Fitting a minibinder to a GA module-containing protein

The surface this binder covers is mostly helical, a mix of nonpolar side chains and polar or charged ones, with a few loop residues alongside. It belongs to a GA module-containing protein from Mycoplasmopsis pullorum, and the sequence here may be just one domain.

Target: ETKELNKNDINYKWADQGLKNTFDEKLKALKDLIESKDATTELIANAKTNLEKAYNALNGDTKHANLNNKIDTLTSLDDAQRQALKEKIKSFDDYTKAKKLVTNAQNLNDAIKTLQDKISTAENTK

Starting binder: ESDEEELRATIKKTAKALRDFKKDLKGPDDDDDDDADKIVEEMKKLIKSNMKQSTTPTAKRFLKELYKELKKA

Backbone model:
């Protein structure tokens, strides 16, 4: 019913730690309320709304989209390689490692481009 | 001569970039990651294919040097 906390949920796992802490607090508050004798329908609905707001404030999906957009710019790779990279980064629990992988892929893409240009120049000016 | 040294340096830079990419893709404890191995091999093939399409002796010699550096990765 709530947006379930899946450990592999990118919006959660890649979010800033402070945002994750707020989400965790709201989830605990809802669970505690459901188990208490003080629970009312209105209190539970308000806690669910707070949890949804905390989930929507998570920025993991934004970070994921930004990395995918960077991968789309890697024109010295082919489409299959870019797609495989997009799938692989989803397996990282640590956004910093995923970001570093994409940065190194950009460095590789640029090095390939530079190599191609220098060979083309040598063939044309020889 | 300085063009030759620049190309050789670029080959080494490309090989280093591939090694850095491979390291981050697999992680130090992830020797069984077949998807990472496939990505690295496809990138090696892409680099070699671009070099093989050259028709000059200079490009063919640098393809040989690129192979040498890629084996270090």
């Amino acid at each position: 019913e709530t947006k379930e906390l899946n450990k592999n949920d990118i919006n959660y796992k890649w979010a800033d730690q402070g945002l994750k802490n707020t989400f965790d607090e709201k989830l605990k508050a809802l669970k505690d309320l459901i188990e208490s004798k003080d629970a009312t329908t209105e209190l539970i609905a308000n806690a669910k709304t707070n949890l949804e707001k905390a989930y929507n404030a998570l920025n993991g999906d934004t970070k994921h989209a930004n990395l995918n957009n960077k991968i789309d710019t890697l024109t010295s790779l082919d489409d299959a390689q870019r797609q495989a990279l997009k799938e692989k980064i989803k397996s990282f629990d640590d956004y910093t490692k995923a970001k570093k992988l994409v940065t190194n892929a950009q460095n590789l893409n640029d090095a390939i481009k530079t190599l191609q240009d220098k060979i083309s120049t040598a063939e044309n000016t020889k | 001569e300085s063009d030759e040294e620049e190309l050789r340096a670029t080959i080494k830079k490309t090989a280093k970039a591939l090694r850095d990419f491979k390291k981050d893709l697999k992680g130090p404890d992830d020797d069984d990651d077949d998807d990472a191995d496939k990505i690295v091999e496809e990138m090696k093939k892409l680099i070699k294919s671009n070099m093989k399409q050259s028709t000059t002796p200079t490009a063919k010699r640098f393809l040989k040097e690129l192979y040498k550096e890629l084996k270090k990765a």

The 73-residue binder meets the target mainly through its first two helices. Every mutation is in the binder, and every residue mentioned from S76 upward is the target's. Each variant is compared with the current lead, initially the starting design. All structures and outcomes here are computed, and none has been tested in the lab.

1. What does D24→L/I47→A do to the starting design? Prediction: computed binding goes down. D24 in helix 1 hydrogen-bonds to the target's N104, and I47 in helix 2 rests against I112. Leucine cannot form that bond and alanine has less reach, so either could matter, but the variant has no reliable modelled pose to inspect.

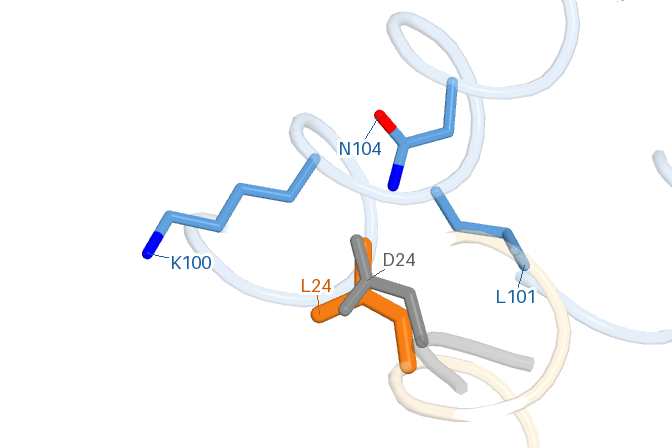
D24→L beside K100, L101 and N104, with the old side chain gray, the new one orange and target residues blue. Here and below, any dashes link polar atoms that lie close in one sampled model; the text follows the consensus of the predictions, so the two can differ.

2. How about E6→K/L7→N/D24→L/L25→K? Prediction: the variant is expected to reduce affinity sharply. In the lead, E6 forms a salt bridge with the target's K118, L7 touches K118 and I119, and L25 lies against K88 and L101. Both new lysines would face like charges, a plausible cost, though the binder's placement is too uncertain to confirm it.

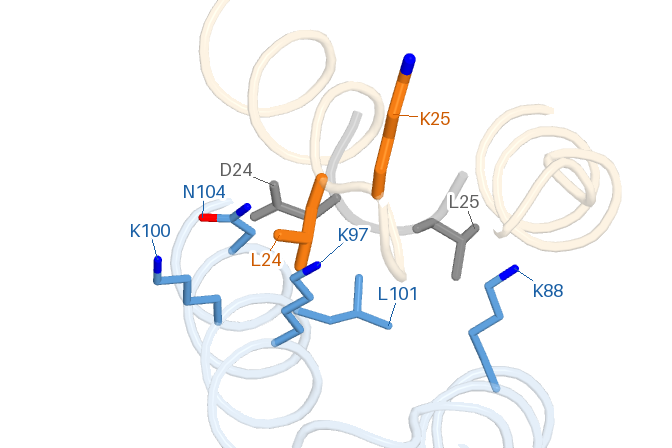
D24→L/L25→K with target residues K88, K97, K100, L101 and N104.

3. What happens with D24→H/L25→Q? Prediction: it is predicted to bind much more weakly. Both original residues touch the target's L101, and glutamine is a more polar partner for it than leucine. With no dependable pose, the effects of the two mutations cannot be separated. The starting design remains the lead.

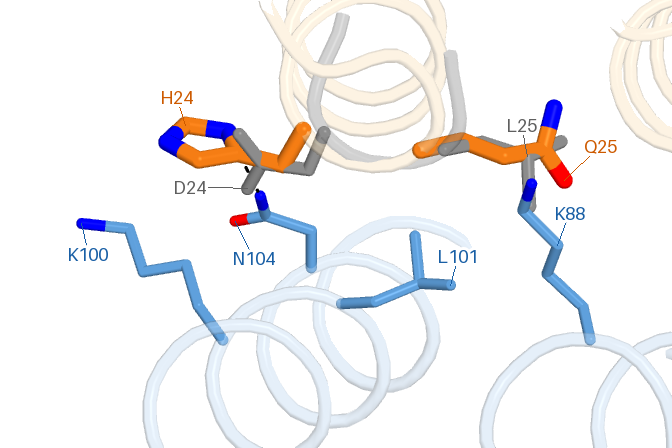
D24→H/L25→Q near the target's K88, K100, L101 and N104.

4. Where does F21→L/L46→H take the design? Prediction: computed binding goes up, and this becomes the current lead. In helix 1, L21 keeps the phenylalanine's contacts with L101, N104 and A105 but gives up L85 and L108. In helix 2, H46 retains L77, reaches D78 and Q81, and hydrogen-bonds to the backbone of S76. Histidine may suit this partly polar loop, although neither mutation is tested alone.

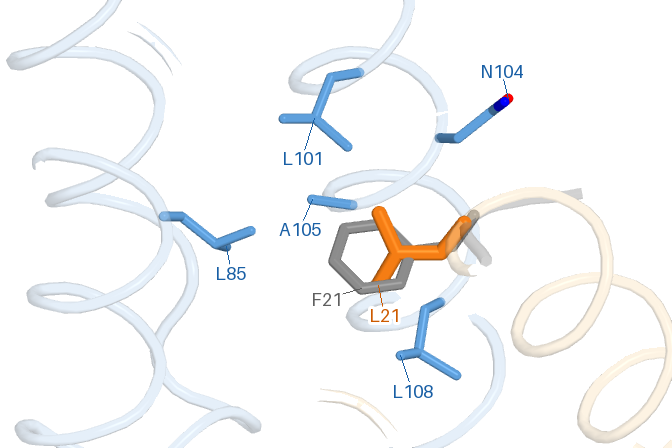
F21→L among target residues L85, L101, N104, A105 and L108.

5. What comes of L25→I/N50→Q/A59→Y/L66→F? Prediction: predicted affinity falls. I25 keeps K88 and L101, and Q50, like the asparagine, only brushes the target. In helix 3, Y59 meets A122 instead of E123, while F66 stays against L115. The binder's M51 loses I119, perhaps because the bulkier rings shift the fit, but the contacts offer no clear cause.

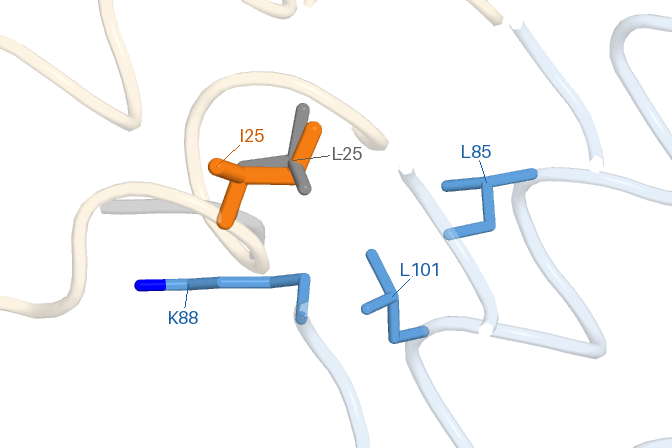
L25→I alongside the target's L85, K88 and L101.

6. And T10→N/I47→W? Prediction: this pair is predicted to bind worse. T10 in helix 1 sits against T114 and L115, which asparagine merely grazes. W47 still meets I112, but neighbouring contacts rearrange and the binder's H46 loses L77. Threonine's missing methyl group or tryptophan's bulk could be responsible.

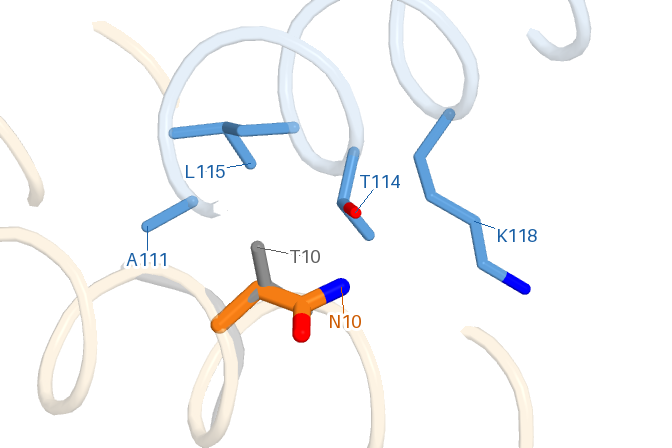
T10→N with A111, T114, L115 and K118 of the target.

7. What is the effect of L21→A/I39→L? Prediction: computed binding drops steeply. L21 fits against L101, N104 and A105, whereas alanine only skims L101 and N104. L39 in helix 2 keeps A84 and adds Q81. The loss of nonpolar bulk at position 21 is the likelier explanation.

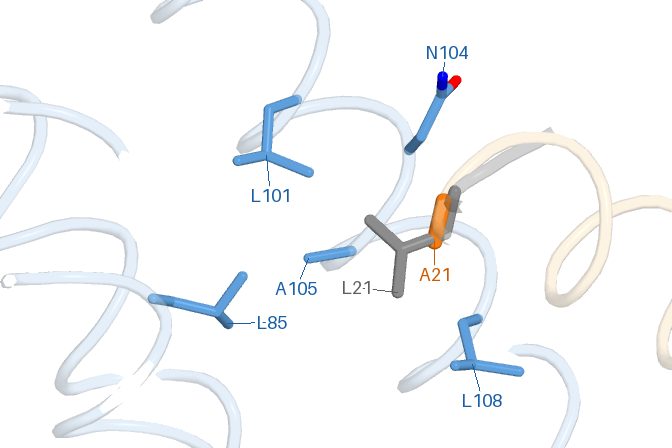
L21→A facing target residues L85, L101, N104, A105 and L108.

8. How does D33→S/M51→E fare? Prediction: it is expected to reduce affinity. D33, in a binder loop, forms a salt bridge with K88, and M51 in helix 2 lies across L115, Q116 and I119. Neither replacement holds a lasting contact. Serine lacks the charge to pair with lysine, and glutamate is probably a poor match for the largely nonpolar patch.

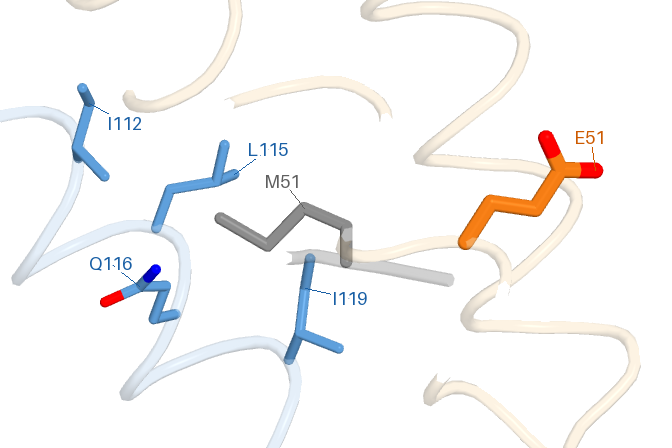
M51→E beside the target's I112, L115, Q116 and I119.

9. What about M43→D/M51→I? Prediction: predicted affinity falls a long way. The lead's M43, in helix 2, contacts Q81 and L85, so aspartate could bring a charge into greasy surroundings. Isoleucine keeps position 51 nonpolar but is shorter and more rigid than methionine. Both explanations are tentative, since no trustworthy pose emerges.

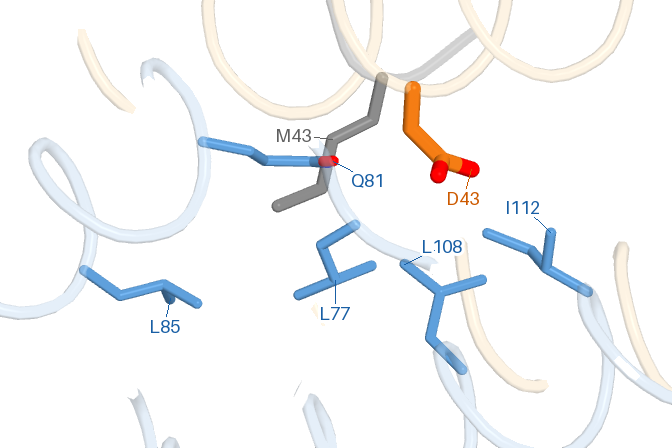
M43→D with target residues L77, Q81, L85, L108 and I112.

10. What follows from L18→Q/S54→D/A59→M/L66→A? Prediction: the variant is predicted to bind far worse. In the lead, L18 meets L108, L66 meets L115, and A59 touches E123, to which the loop residue S54 hydrogen-bonds. Aspartate could repel E123, and removing the leucines could loosen both the interface and the binder's fold. The complex is too uncertain to tell.

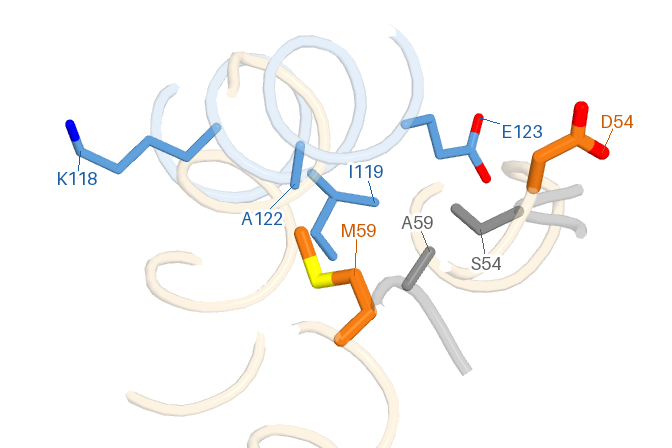
S54→D/A59→M laid onto the earlier design's pose, near the target's K118, I119, A122 and E123.

11. How does H46→S/Q53→N compare? Prediction: computed binding is about the same, and the lead stays. Serine trades histidine's contacts, including the bond to S76, for hydrogen bonds to D78 and Q81. Position 53 hardly reaches E123 either way. The target's loop seems to accept more than one polar partner.

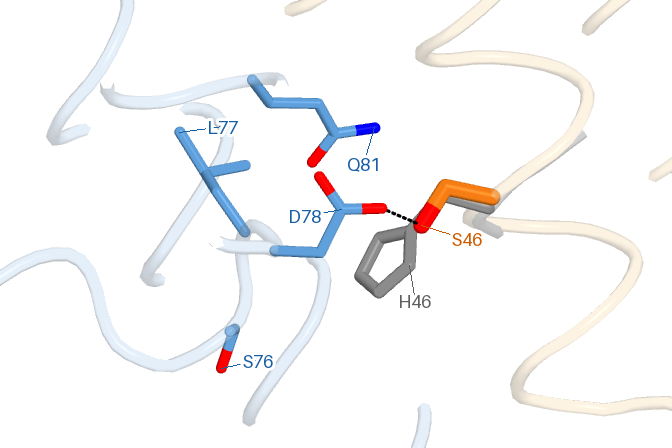
H46→S next to target residues S76, L77, D78 and Q81.

12. What does E42→S/N50→I bring? Prediction: it is predicted to bind much more tightly, and both mutations carry forward. S42 keeps the backbone hydrogen bond to Q81 and adds a side-chain bond. Where N50 only brushes S76 and Q116, I50 settles against L115 and Q116. The binder's M43 also shifts from L85 to L77 and L108. A short polar group and extra nonpolar surface may both help helix 2 sit well.

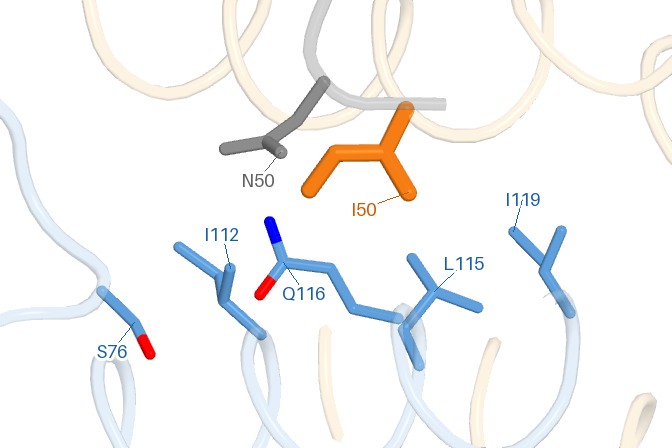
N50→I amid the target's S76, I112, L115, Q116 and I119.

13. What results from I11→V/A17→S/D24→Y/I39→L? Prediction: predicted affinity is essentially unchanged, so the lead stands. V11 remains marginal to L115, and S17 keeps L108. Y24 lies against K100, L101 and N104 without aspartate's hydrogen bond, while L39 keeps A84 and exchanges K88 for Q81 and L85. That bond appears dispensable here, and tolerance of L39 points further toward A21 as the trouble in variant 7.

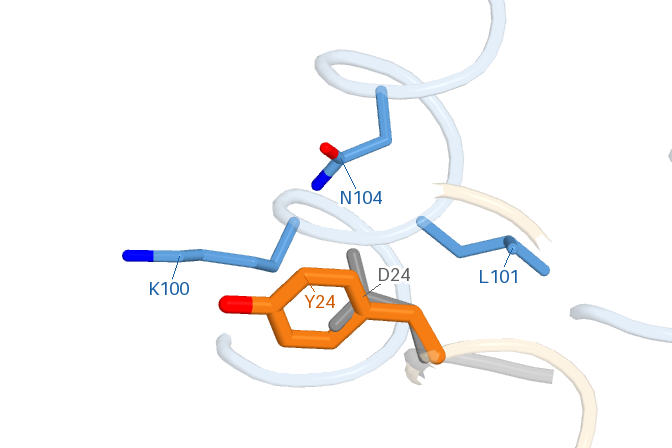
D24→Y with K100, L101 and N104 of the target.

14. How does the binder respond to D24→S/G27→E/M43→L/T56→S? Prediction: the set is expected to enhance affinity and becomes the current lead. The loop's G27 has no stable target contact, but E27 forms a salt bridge with K97. S24 preserves the N104 hydrogen bond, L43 keeps Q81 and L108 while losing L77, and S56 touches A122 as well as E123. The new charge pair is an attractive explanation, though it is not isolated.

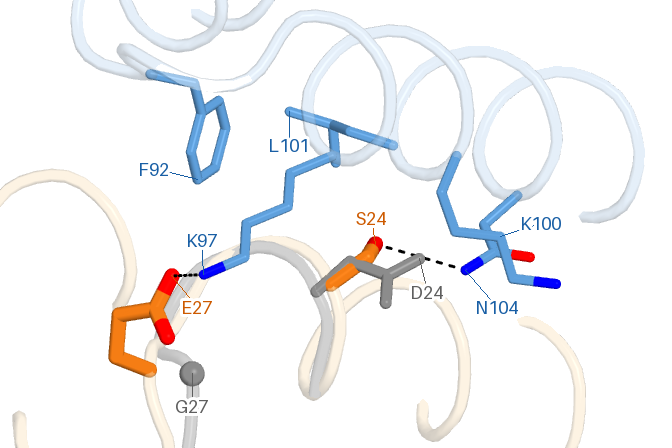
D24→S/G27→E near target residues F92, K97, K100, L101 and N104.

15. What happens with S24→T/I39→W? Prediction: it is predicted to bind more weakly. T24 keeps serine's contacts and adds K100. W39 retains A84 and L85 and hydrogen-bonds to the backbone of Q81, but loses K88. The binder's T14 also loses its bond to the backbone of A111. The large ring may disturb the fit, though the contacts do not settle it.

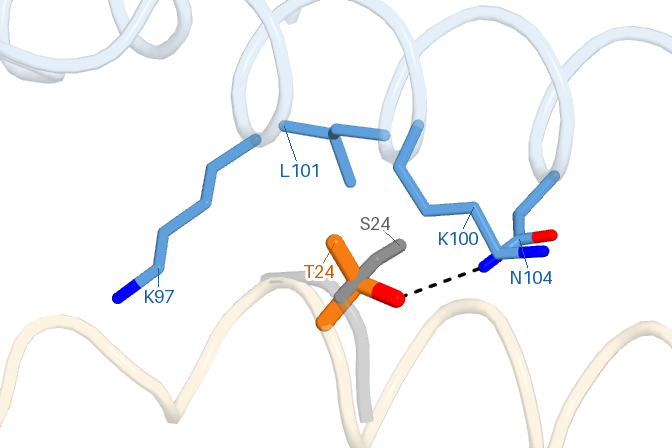
S24→T beside the target's K97, K100, L101 and N104.

16. What does L21→R/I47→V do? Prediction: computed binding goes down sharply. Arginine puts a long, charged side chain where leucine meets L101, N104 and A105, and valine shortens the residue facing I112. The binder cannot be placed reliably, so a mismatch at position 21 is only an inference.

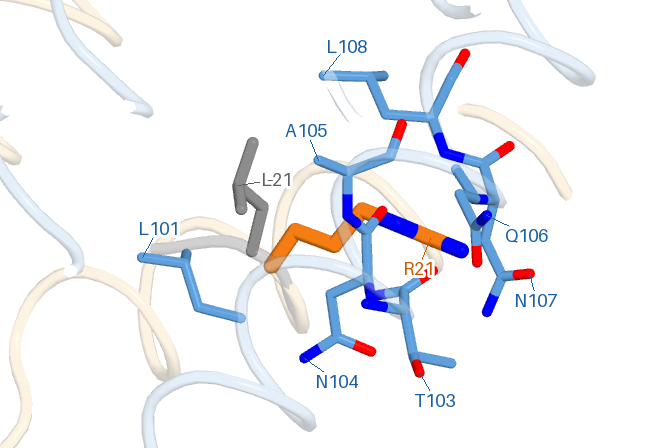
L21→R laid onto the earlier design's pose, with the target's L101, T103, N104, A105, Q106, N107 and L108.

The best design overall is variant 14, which has a confidently modelled interface and is predicted to bind far better than the start. It carries F21→L/D24→S/G27→E/E42→S/M43→L/L46→H/N50→I/T56→S.

Final binder: ESDEEELRATIKKTAKALRDLKKSLKEPDDDDDDDADKIVESLKKHIKSIMKQSTSPTAKRFLKELYKELKKA

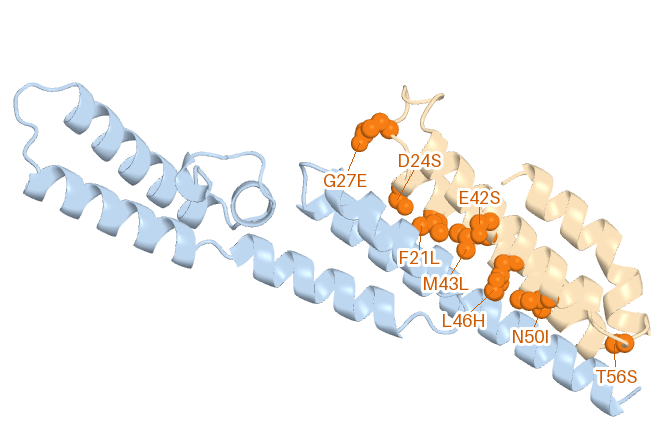
The final complex, with the target pale blue, the binder pale orange and side chains that differ from the start as orange spheres.

So what does this target want? The predictions favor a nonpolar centre: binder L21 and L25 against L101, L18 and L43 against L108, I47 against I112, and I50 and M51 around L115, Q116 and I119. Position 39 takes isoleucine or leucine beside A84.

Around that centre, they favor acidic binder residues at 6, 27 and 33, opposite the target's K118, K97 and K88. Threonine suits position 10 near T114, and serine suits 42 beside Q81 and 54 beside E123. Position 46 accepts histidine or serine. Position 24 has serine bonded to N104 in the final design, though tyrosine is tolerated in one combination.

The predictions argue against shrinking or charging position 21, placing charges at 25, 43 or 51, putting like charges face to face, and using tryptophan at 39 or 47. Every variant that replaces L25, I47 or M51 is predicted to bind worse. Because mutations always come in groups, these preferences are inferences from combinations.